Mutating a nanobody against a chalcone isomerase domain-containing protein

The target is a chalcone isomerase domain-containing protein from an unclassified Azospirillum.

Target sequence: MRWALGALLLVSALCSASPLPAAEPQSAALPSAAPPPLALAGCAARRFLLFPVYDLHLYLPQRPASEAVAFDPGTPKAMELTVTYPGNIPGRMPGSWRTRFEERRLPPALIADLDRLYQNLKGGDVLAIEYRPGRGSVVRLNTVTQTVNPGPALIEALLDIWMGPRALNPEIRAQLLSGHC

Starting nanobody, numbered sequentially along the chain: DVQLVESGGGSVQAGGSLRLSCAASGKTSSIKVMGWFRQAPGKEREGVAAGITDTGATYYADSVKGRFTVSLDNAENTVYLQMNSLKPEDTALYYCAAVDFEGALFPLNPGDAYWGQGTQVTVSS

This is the structural model for those sequences.
């Protein structure tokens, strides 16, 4: 989950019904047997003041990967975030992340559930989102999974955070498409 | 709401030692990370060392590992940098930094840290 502060797009957000993420144990690693299988497109590490914050993995159907392929709503994709900060994650979901979710019209109940998920993250936790066209998205925290149904909106909002035109660190974008770790 | 005051800078011969300290005052209960950056003339500011206040975990730039030690005194809200085996390339303005997580951890930006005014370290050959 990504978090930021911002207030400029409050006018047009509307809610629709969305499920609360619910429990099914799953491995932290994505299954390779799903058709089409996803391959590692790249990895990035976020640090601040030398301390680790998180690692990101992007999965796409094939290599070499491109930004255009990653943002194509017809492309199955997954993003995996590992919390590398050694301790509990303080605070609330960032306001600017909420703004990106609102811009893509995620249901307000889903946004609230994502904020609660954020507040329970701790060091070593693995958060994964896998999107497949026509099948929705699977959100996984460690071994617990839930299917959510906002189409590609959730994964697109997450991609926008690290790879979009408002991303704070263009090196993360390049690393996520690099083909390696 | 957080003020950081560095001290301990000065001039030293190559191979010498210095100890920097940085005391935090004000609204310090939310500080989770304290550490040190440095900037030499004509160079970009770089991270030197950092400590996590609640776990005691420490992190170092490769250029200073084995020579510098960061330590925290949580009771005094003070971070120290022991600098041994100093080299002329360690000459820089050293800044204390503190990170407050009242905002969000994941989109952490340079502006989310508090900064001191800096203390000069000069290492002569």
């Amino acid at each position: 989950m990504r978090w930021a502060l911002g207030a400029l797009l409050l006018v047009s957000a509307l809610c629709s019904a969305s499920p609360l993420p619910a429990a099914e144990p799953q491995s932290a690693a994505l299954p390779s047997a799903a058709p089409p299988p996803l391959a590692l497109a790249g990895c990035a590490a976020r640090r601040f003041l030398l301390f680790p914050v998180y690692d990101l993995h992007l999965y796409l159907p094939q290599r070499p990967a491109s930004e255009a392929v990653a943002f194509d709503p017809g492309t199955p994709k997954a993003m995996e975030l590992t919390v590398t900060y050694p301790g509990n994650i303080p605070g609330r979901m960032p306001g600017s992340w909420r703004t990106r979710f609102e811009e893509r019209r995620l249901p307000p109940a889903l946004i609230a559930d994502l904020d609660r998920l954020y507040q329970n993250l701790k060091g070593g936790d693995v958060l994964a989102i896998e999107y497949r066209p026509g099948r929705g998205s699977v959100v996984r925290l460690n071994t617990v999974t839930q299917t959510v149904n906002p189409g590609p909106a959730l994964i697109e909002a997450l991609l926008d955070i690290w790879m979009g035109p408002r991303a704070l660190n263009p090196e993360i974008r390049a690393q996520l498409l690099s083909g390696h770790c | 709401d957080v003020q950081l005051v560095e001290s301990g800078g000065g001039s030293v011969q190559a191979g010498g030692s210095l100890r920097l300290s940085c005391a935090a005052s004000g609204k310090t209960s939310s500080i989770k990370v304290m550490g040190w950056f440095r900037q030499a003339p004509g160079k970009e500011r770089e991270g030197v060392a950092a400590g996590i206040t609640d776990t005691g975990a420490t992190y170092y730039a490769d250029s200073v590992k084995g020579r510098f030690t960061v330590s925290l005194d949580n009771a005094e809200n003070t971070v120290y940098l022991q600098m041994n085996s100093l080299k002329p390339e360690d000459t820089a303005l050293y800044y204390c930094a503190a990170v407050d997580f009242e905002g969000a951890l994941f989109p952490l930006n340079p502006g989310d840290a508090y900064w001191g005014q800096g203390t000069q370290v000069t290492v002569s050959s």

All structures and binding outcomes here are computational predictions, and none has been measured.

Step 1 is Y59F+N109Y. The nanobody's Y59, in CDR2, rests against target L50, F51 and P52, while N109 in CDR3 grazes target R46, F48 and L168. Once both mutations are in the sequence, predicted affinity is lower, so the starting design remains the parent. F59 trades target L50 for P86, and Y109 only brushes target F48. Either the lost hydroxyl or the added bulk could be responsible.

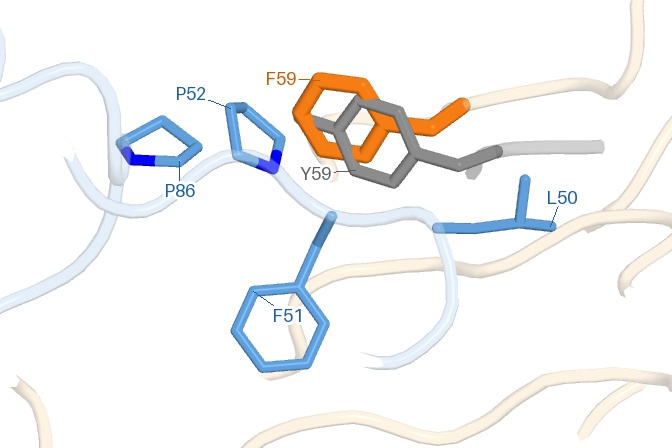
Y59F beside target L50, F51, P52 and P86, with the old side chain gray, the new one orange and target residues blue. These views use one predicted model apiece and draw its polar contacts as dashes; the discussion ignores those that don't recur across predictions.

Step 2 is V99I+L105P, both in CDR3. V99 touches target F48 and L49. L105 lies against target V53, Y85 and I89, with a backbone hydrogen bond to Y118. Under this pair, the modelled interface becomes weaker. I99 adds target F51, but P105 exchanges all of leucine's contacts for target P94. Proline has no backbone NH and restricts loop shape, making it the likelier culprit.

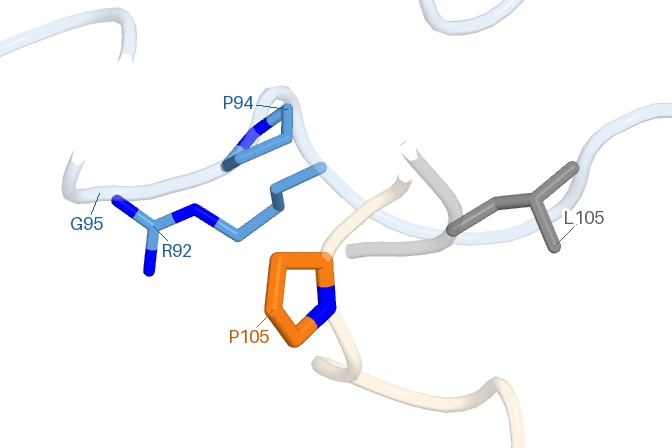
L105P near target R92, P94 and G95, with the old binder laid onto the new pose.

Step 3 is F106Y. This CDR3 phenylalanine sits among target V53, Y54, L81, W97, Y118 and L121. There is reason to expect that the mutation makes binding much weaker. No reliable binding pose emerges. The pocket is largely hydrophobic, so it probably has neither room nor a suitable partner for a buried hydroxyl.

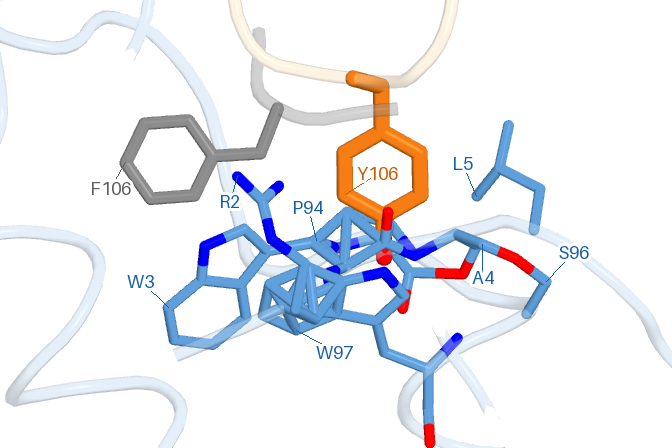
F106Y laid onto the parent's pose, near target W3, P94, S96 and W97.

Step 4 is V33I+I52S. V33 in CDR1 touches target F51, and I52 in CDR2 touches target F51 and Y85. The pair is expected to weaken the complex greatly. The nanobody cannot be placed with confidence. Serine may strip hydrophobic cover from the target's rings, or I33 may crowd them.

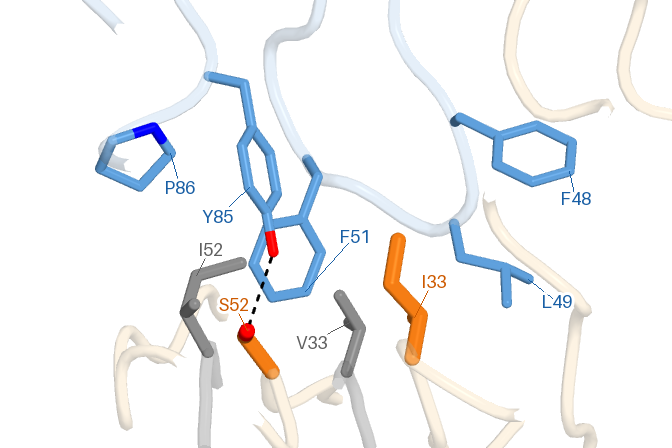
V33I+I52S with target F48, L49, F51, Y85 and P86.

Step 5 is I52V+F106Y, changing the side chain against target F51 and Y85 and the one in the pocket by target W97. With these in the sequence, computed affinity is far lower. Again there is no trustworthy pose. F106Y does that alone, so this says little about valine at 52.

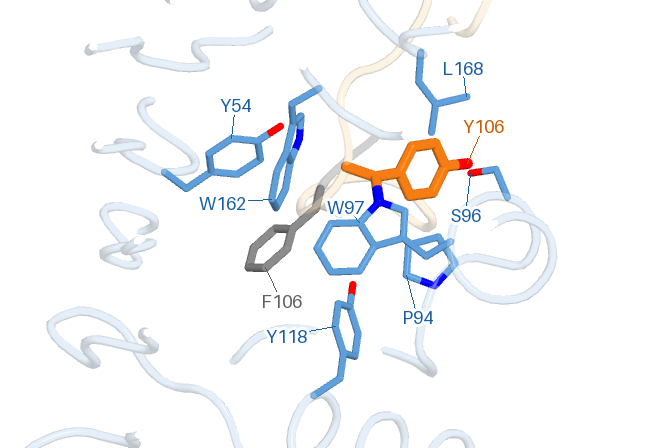
F106Y with target Y54, P94, W97 and Y118.

Step 6 is Y59M+F101L. Y59 covers target L50, F51 and P52, and F101 in CDR3 meets target F51, Y85 and P90. Under these mutations, the predicted interface becomes weaker. M59 keeps only target F51, and L101 only target Y85. Binder D54 gains a hydrogen bond to target N88, while L105 loses its bond to target Y118. Reduced packing plausibly accounts for the drop.

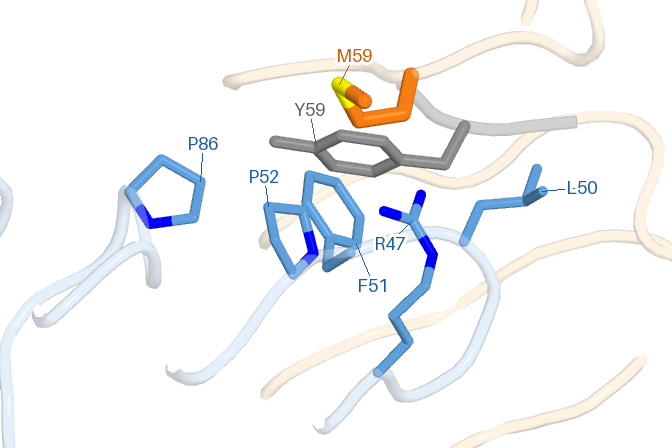
Y59M with target R47, L50, F51, P52 and P86.

Step 7 is G35V, at a CDR1 position with no steady target contact. There is reason to expect much weaker binding. V35 reaches target L49, but the pose shifts: binder A104 leaves target P94, and L105 loses target Y85 and the hydrogen bond to Y118. The added bulk seems to disturb how CDR3 sits.

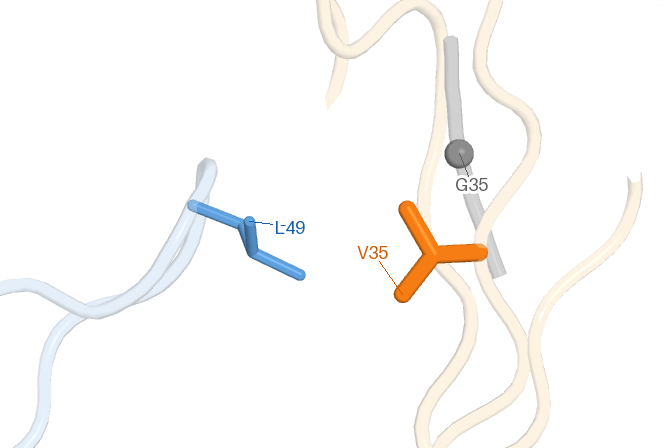
G35V next to target L49.

Step 8 is Y59M alone, replacing the ring over target L50, F51 and P52. Note that this is expected to weaken the complex. Methionine holds only target F51, and although a few contacts appear elsewhere, binder F101 and L108 lose that same residue. A flexible chain apparently cannot cover this patch as a flat ring does.

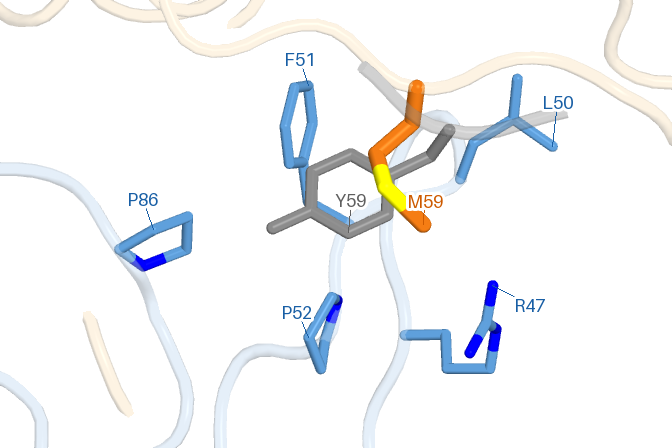
Y59M among target L50, F51, P52 and P86.

Step 9 is F106Y+P110V, both in CDR3. F106 fills the hydrophobic pocket, and P110 just skims target F48. Once the pair is in, predicted affinity is far lower. No dependable pose is found, as with the other Y106 variants, so the effect of V110 cannot be read.

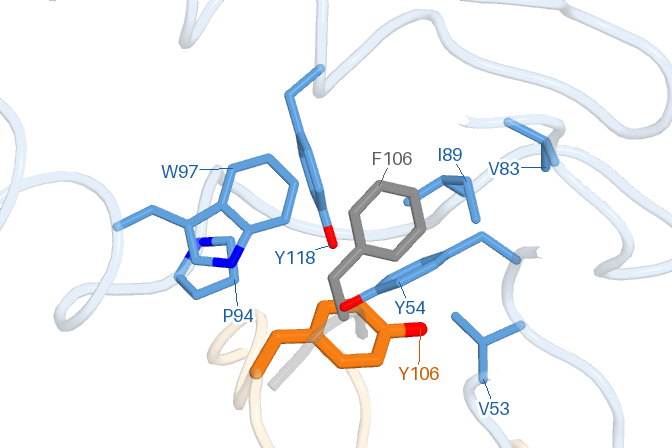
F106Y with target V53, Y54, V83, I89, W97 and Y118.

Step 10 is P107D, at a CDR3 proline that leans on target P94. Under this mutation, the modelled interface becomes stronger, and the variant becomes the parent. D107 keeps the contact and adds a hydrogen bond to target S96, while binder L105 takes over from L108 against target F51. Aspartate probably suits this spot because the pocket's rim offers a polar partner.

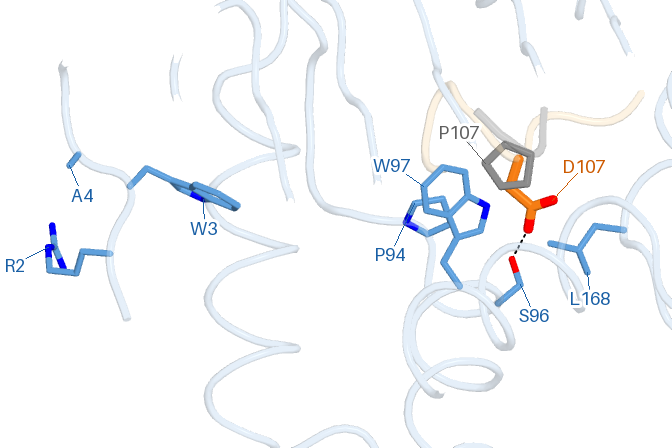
P107D with target P94, S96, W97 and L168.

Step 11 is K32N+F101Q. K32 in CDR1 grazes target Y85, and F101 in this parent contacts target Y85 and P90. There is reason to expect that the pair makes binding weaker, so it is dropped. N32 hydrogen bonds to target Y85, while Q101 retains only target P90. Polar groups may be costly to bury here, though neither mutation is tested alone.

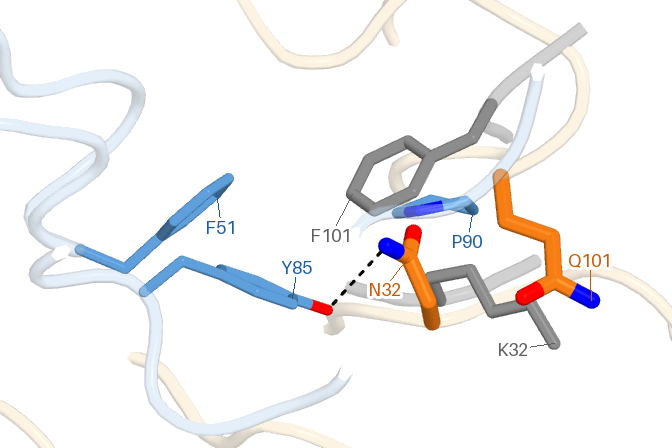
K32N+F101Q with target F51, Y85 and P90.

Step 12 is T53L+A113V. T53 in CDR2 has no steady target contact, and A113 in CDR3 lightly touches target L49. These mutations are expected to strengthen the complex, and both join D107 in the parent. V113 sits against target F48 and L49, while binder W115 loses L49. Binder F106 gains a backbone hydrogen bond to target R46. Fuller hydrophobic packing by valine is a plausible reason, but L53, still without steady contact, could act indirectly.

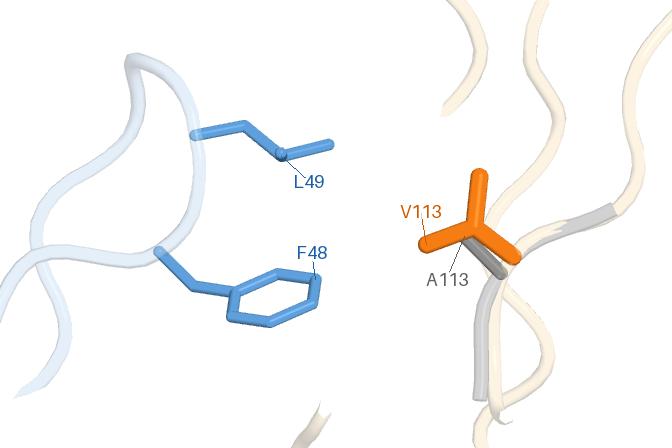
A113V beside target F48 and L49.

Step 13 is F101A+A104G, both in CDR3. F101 now lies against target F51, Y85 and P90, and A104 against target P94. With both in the sequence, predicted affinity is higher, and this becomes the parent. A101 only brushes target P90, and G104 skims target R92, P94 and Y118. Binder T55 gains a hydrogen bond to the backbone of target P86, Y59 reaches that proline too, and L105 adds target P90, though the F106 bond to target R46 goes. The smaller residues may let their neighbours settle onto this target loop.

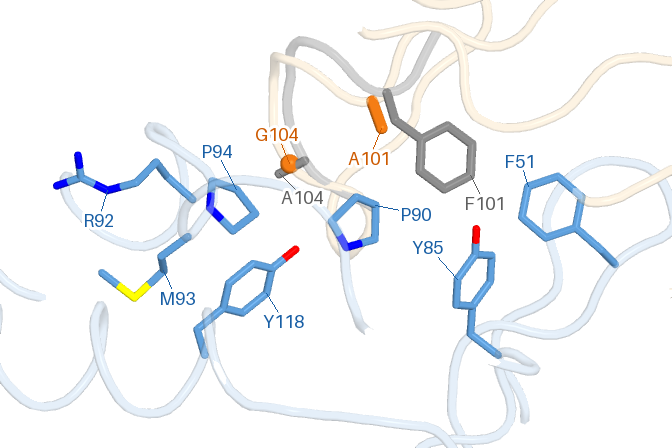
F101A+A104G with target F51, Y85, P90, R92, P94 and Y118.

Step 14 is Y59G, removing a side chain that now spans target L50, F51, P52 and P86. Under this mutation, the computed interface becomes much weaker. Glycine scarcely reaches target L50 and F51, and binder F106 loses target L121. As with methionine, the missing ring is the likely cause.

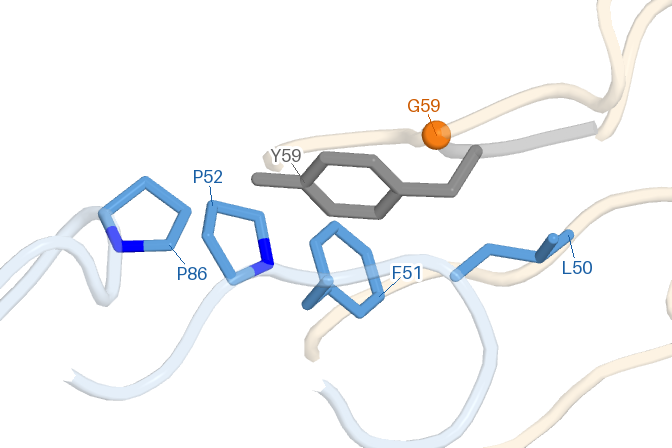
Y59G with target L50, F51, P52 and P86.

Step 15 is I52W. The isoleucine touches target F51, Y85 and P86. There is reason to expect far weaker binding. Tryptophan keeps those partners, but binder T55 and F106 lose their hydrogen bonds to target P86 and Y118 respectively, and Y59 leaves target P52. The large ring probably pushes its surroundings out of place.

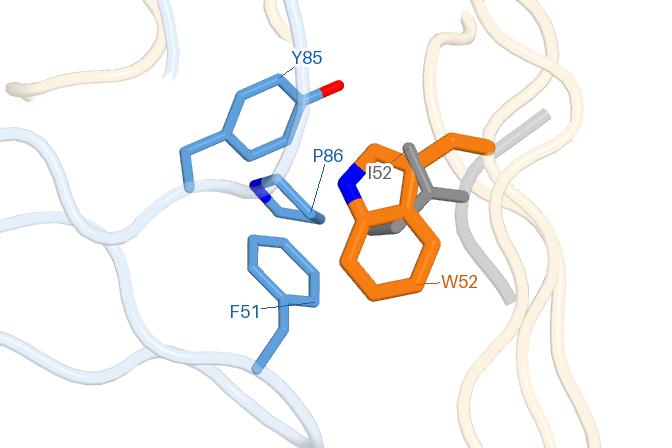
I52W with target F51, Y85 and P86.

Step 16 is Y59G+G104S. Y59 covers target L50, F51, P52 and P86, and G104 grazes target R92, P94 and Y118. The pair is expected to weaken the complex greatly, so the parent stays. S104 contacts target P94 and hydrogen bonds to Y118, but binder L105 loses its own bond there and its contact with target I89. G59 again hardly meets the target, which alone could explain the result.

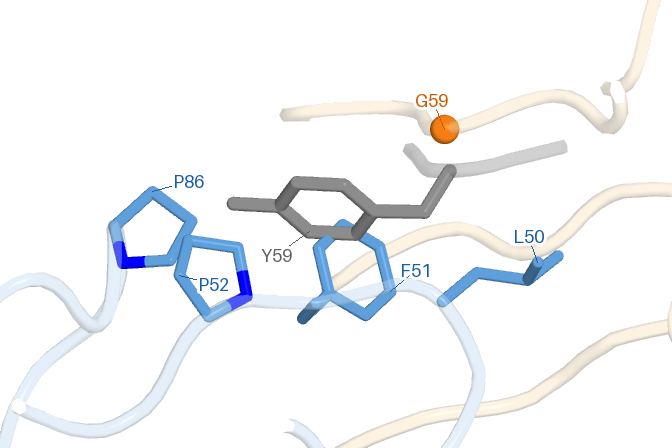
Y59G beside target L50, F51, P52 and P86.

The best design is the parent from step 13, carrying T53L+F101A+A104G+P107D+A113V. It is predicted to bind far better than the start, with a confidently modelled interface.

Final sequence: DVQLVESGGGSVQAGGSLRLSCAASGKTSSIKVMGWFRQAPGKEREGVAAGILDTGATYYADSVKGRFTVSLDNAENTVYLQMNSLKPEDTALYYCAAVDAEGGLFDLNPGDVYWGQGTQVTVSS

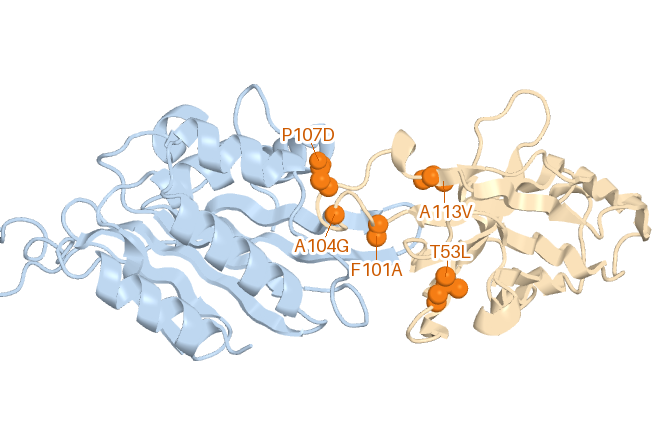
The whole final complex, with the target pale blue, the binder pale orange and side chains that differ from the start as orange spheres.

For this target, the predictions favor a mostly hydrophobic interface anchored by CDR3. They want phenylalanine at binder 106, in the pocket lined by target V53, Y54, L81, W97, Y118 and L121. The flanking L105 and L108 add packing and backbone hydrogen bonds to target Y118 and R46. Around target F48 to P52, they favor tyrosine at binder 59 and a medium aliphatic side chain at 52, supported by V33, F37 and V99. Aspartate at 107, within reach of target S96, is the one gain shown in isolation. Small residues at 101 and 104 are favored as a pair, as is V113 with L53.

The predictions argue against a hydroxyl at binder 106, losing the ring at 59, tryptophan at 52, valine at 35 and, less certainly, proline at 105 or serine at 52. A new contact tends not to pay when it displaces established ones.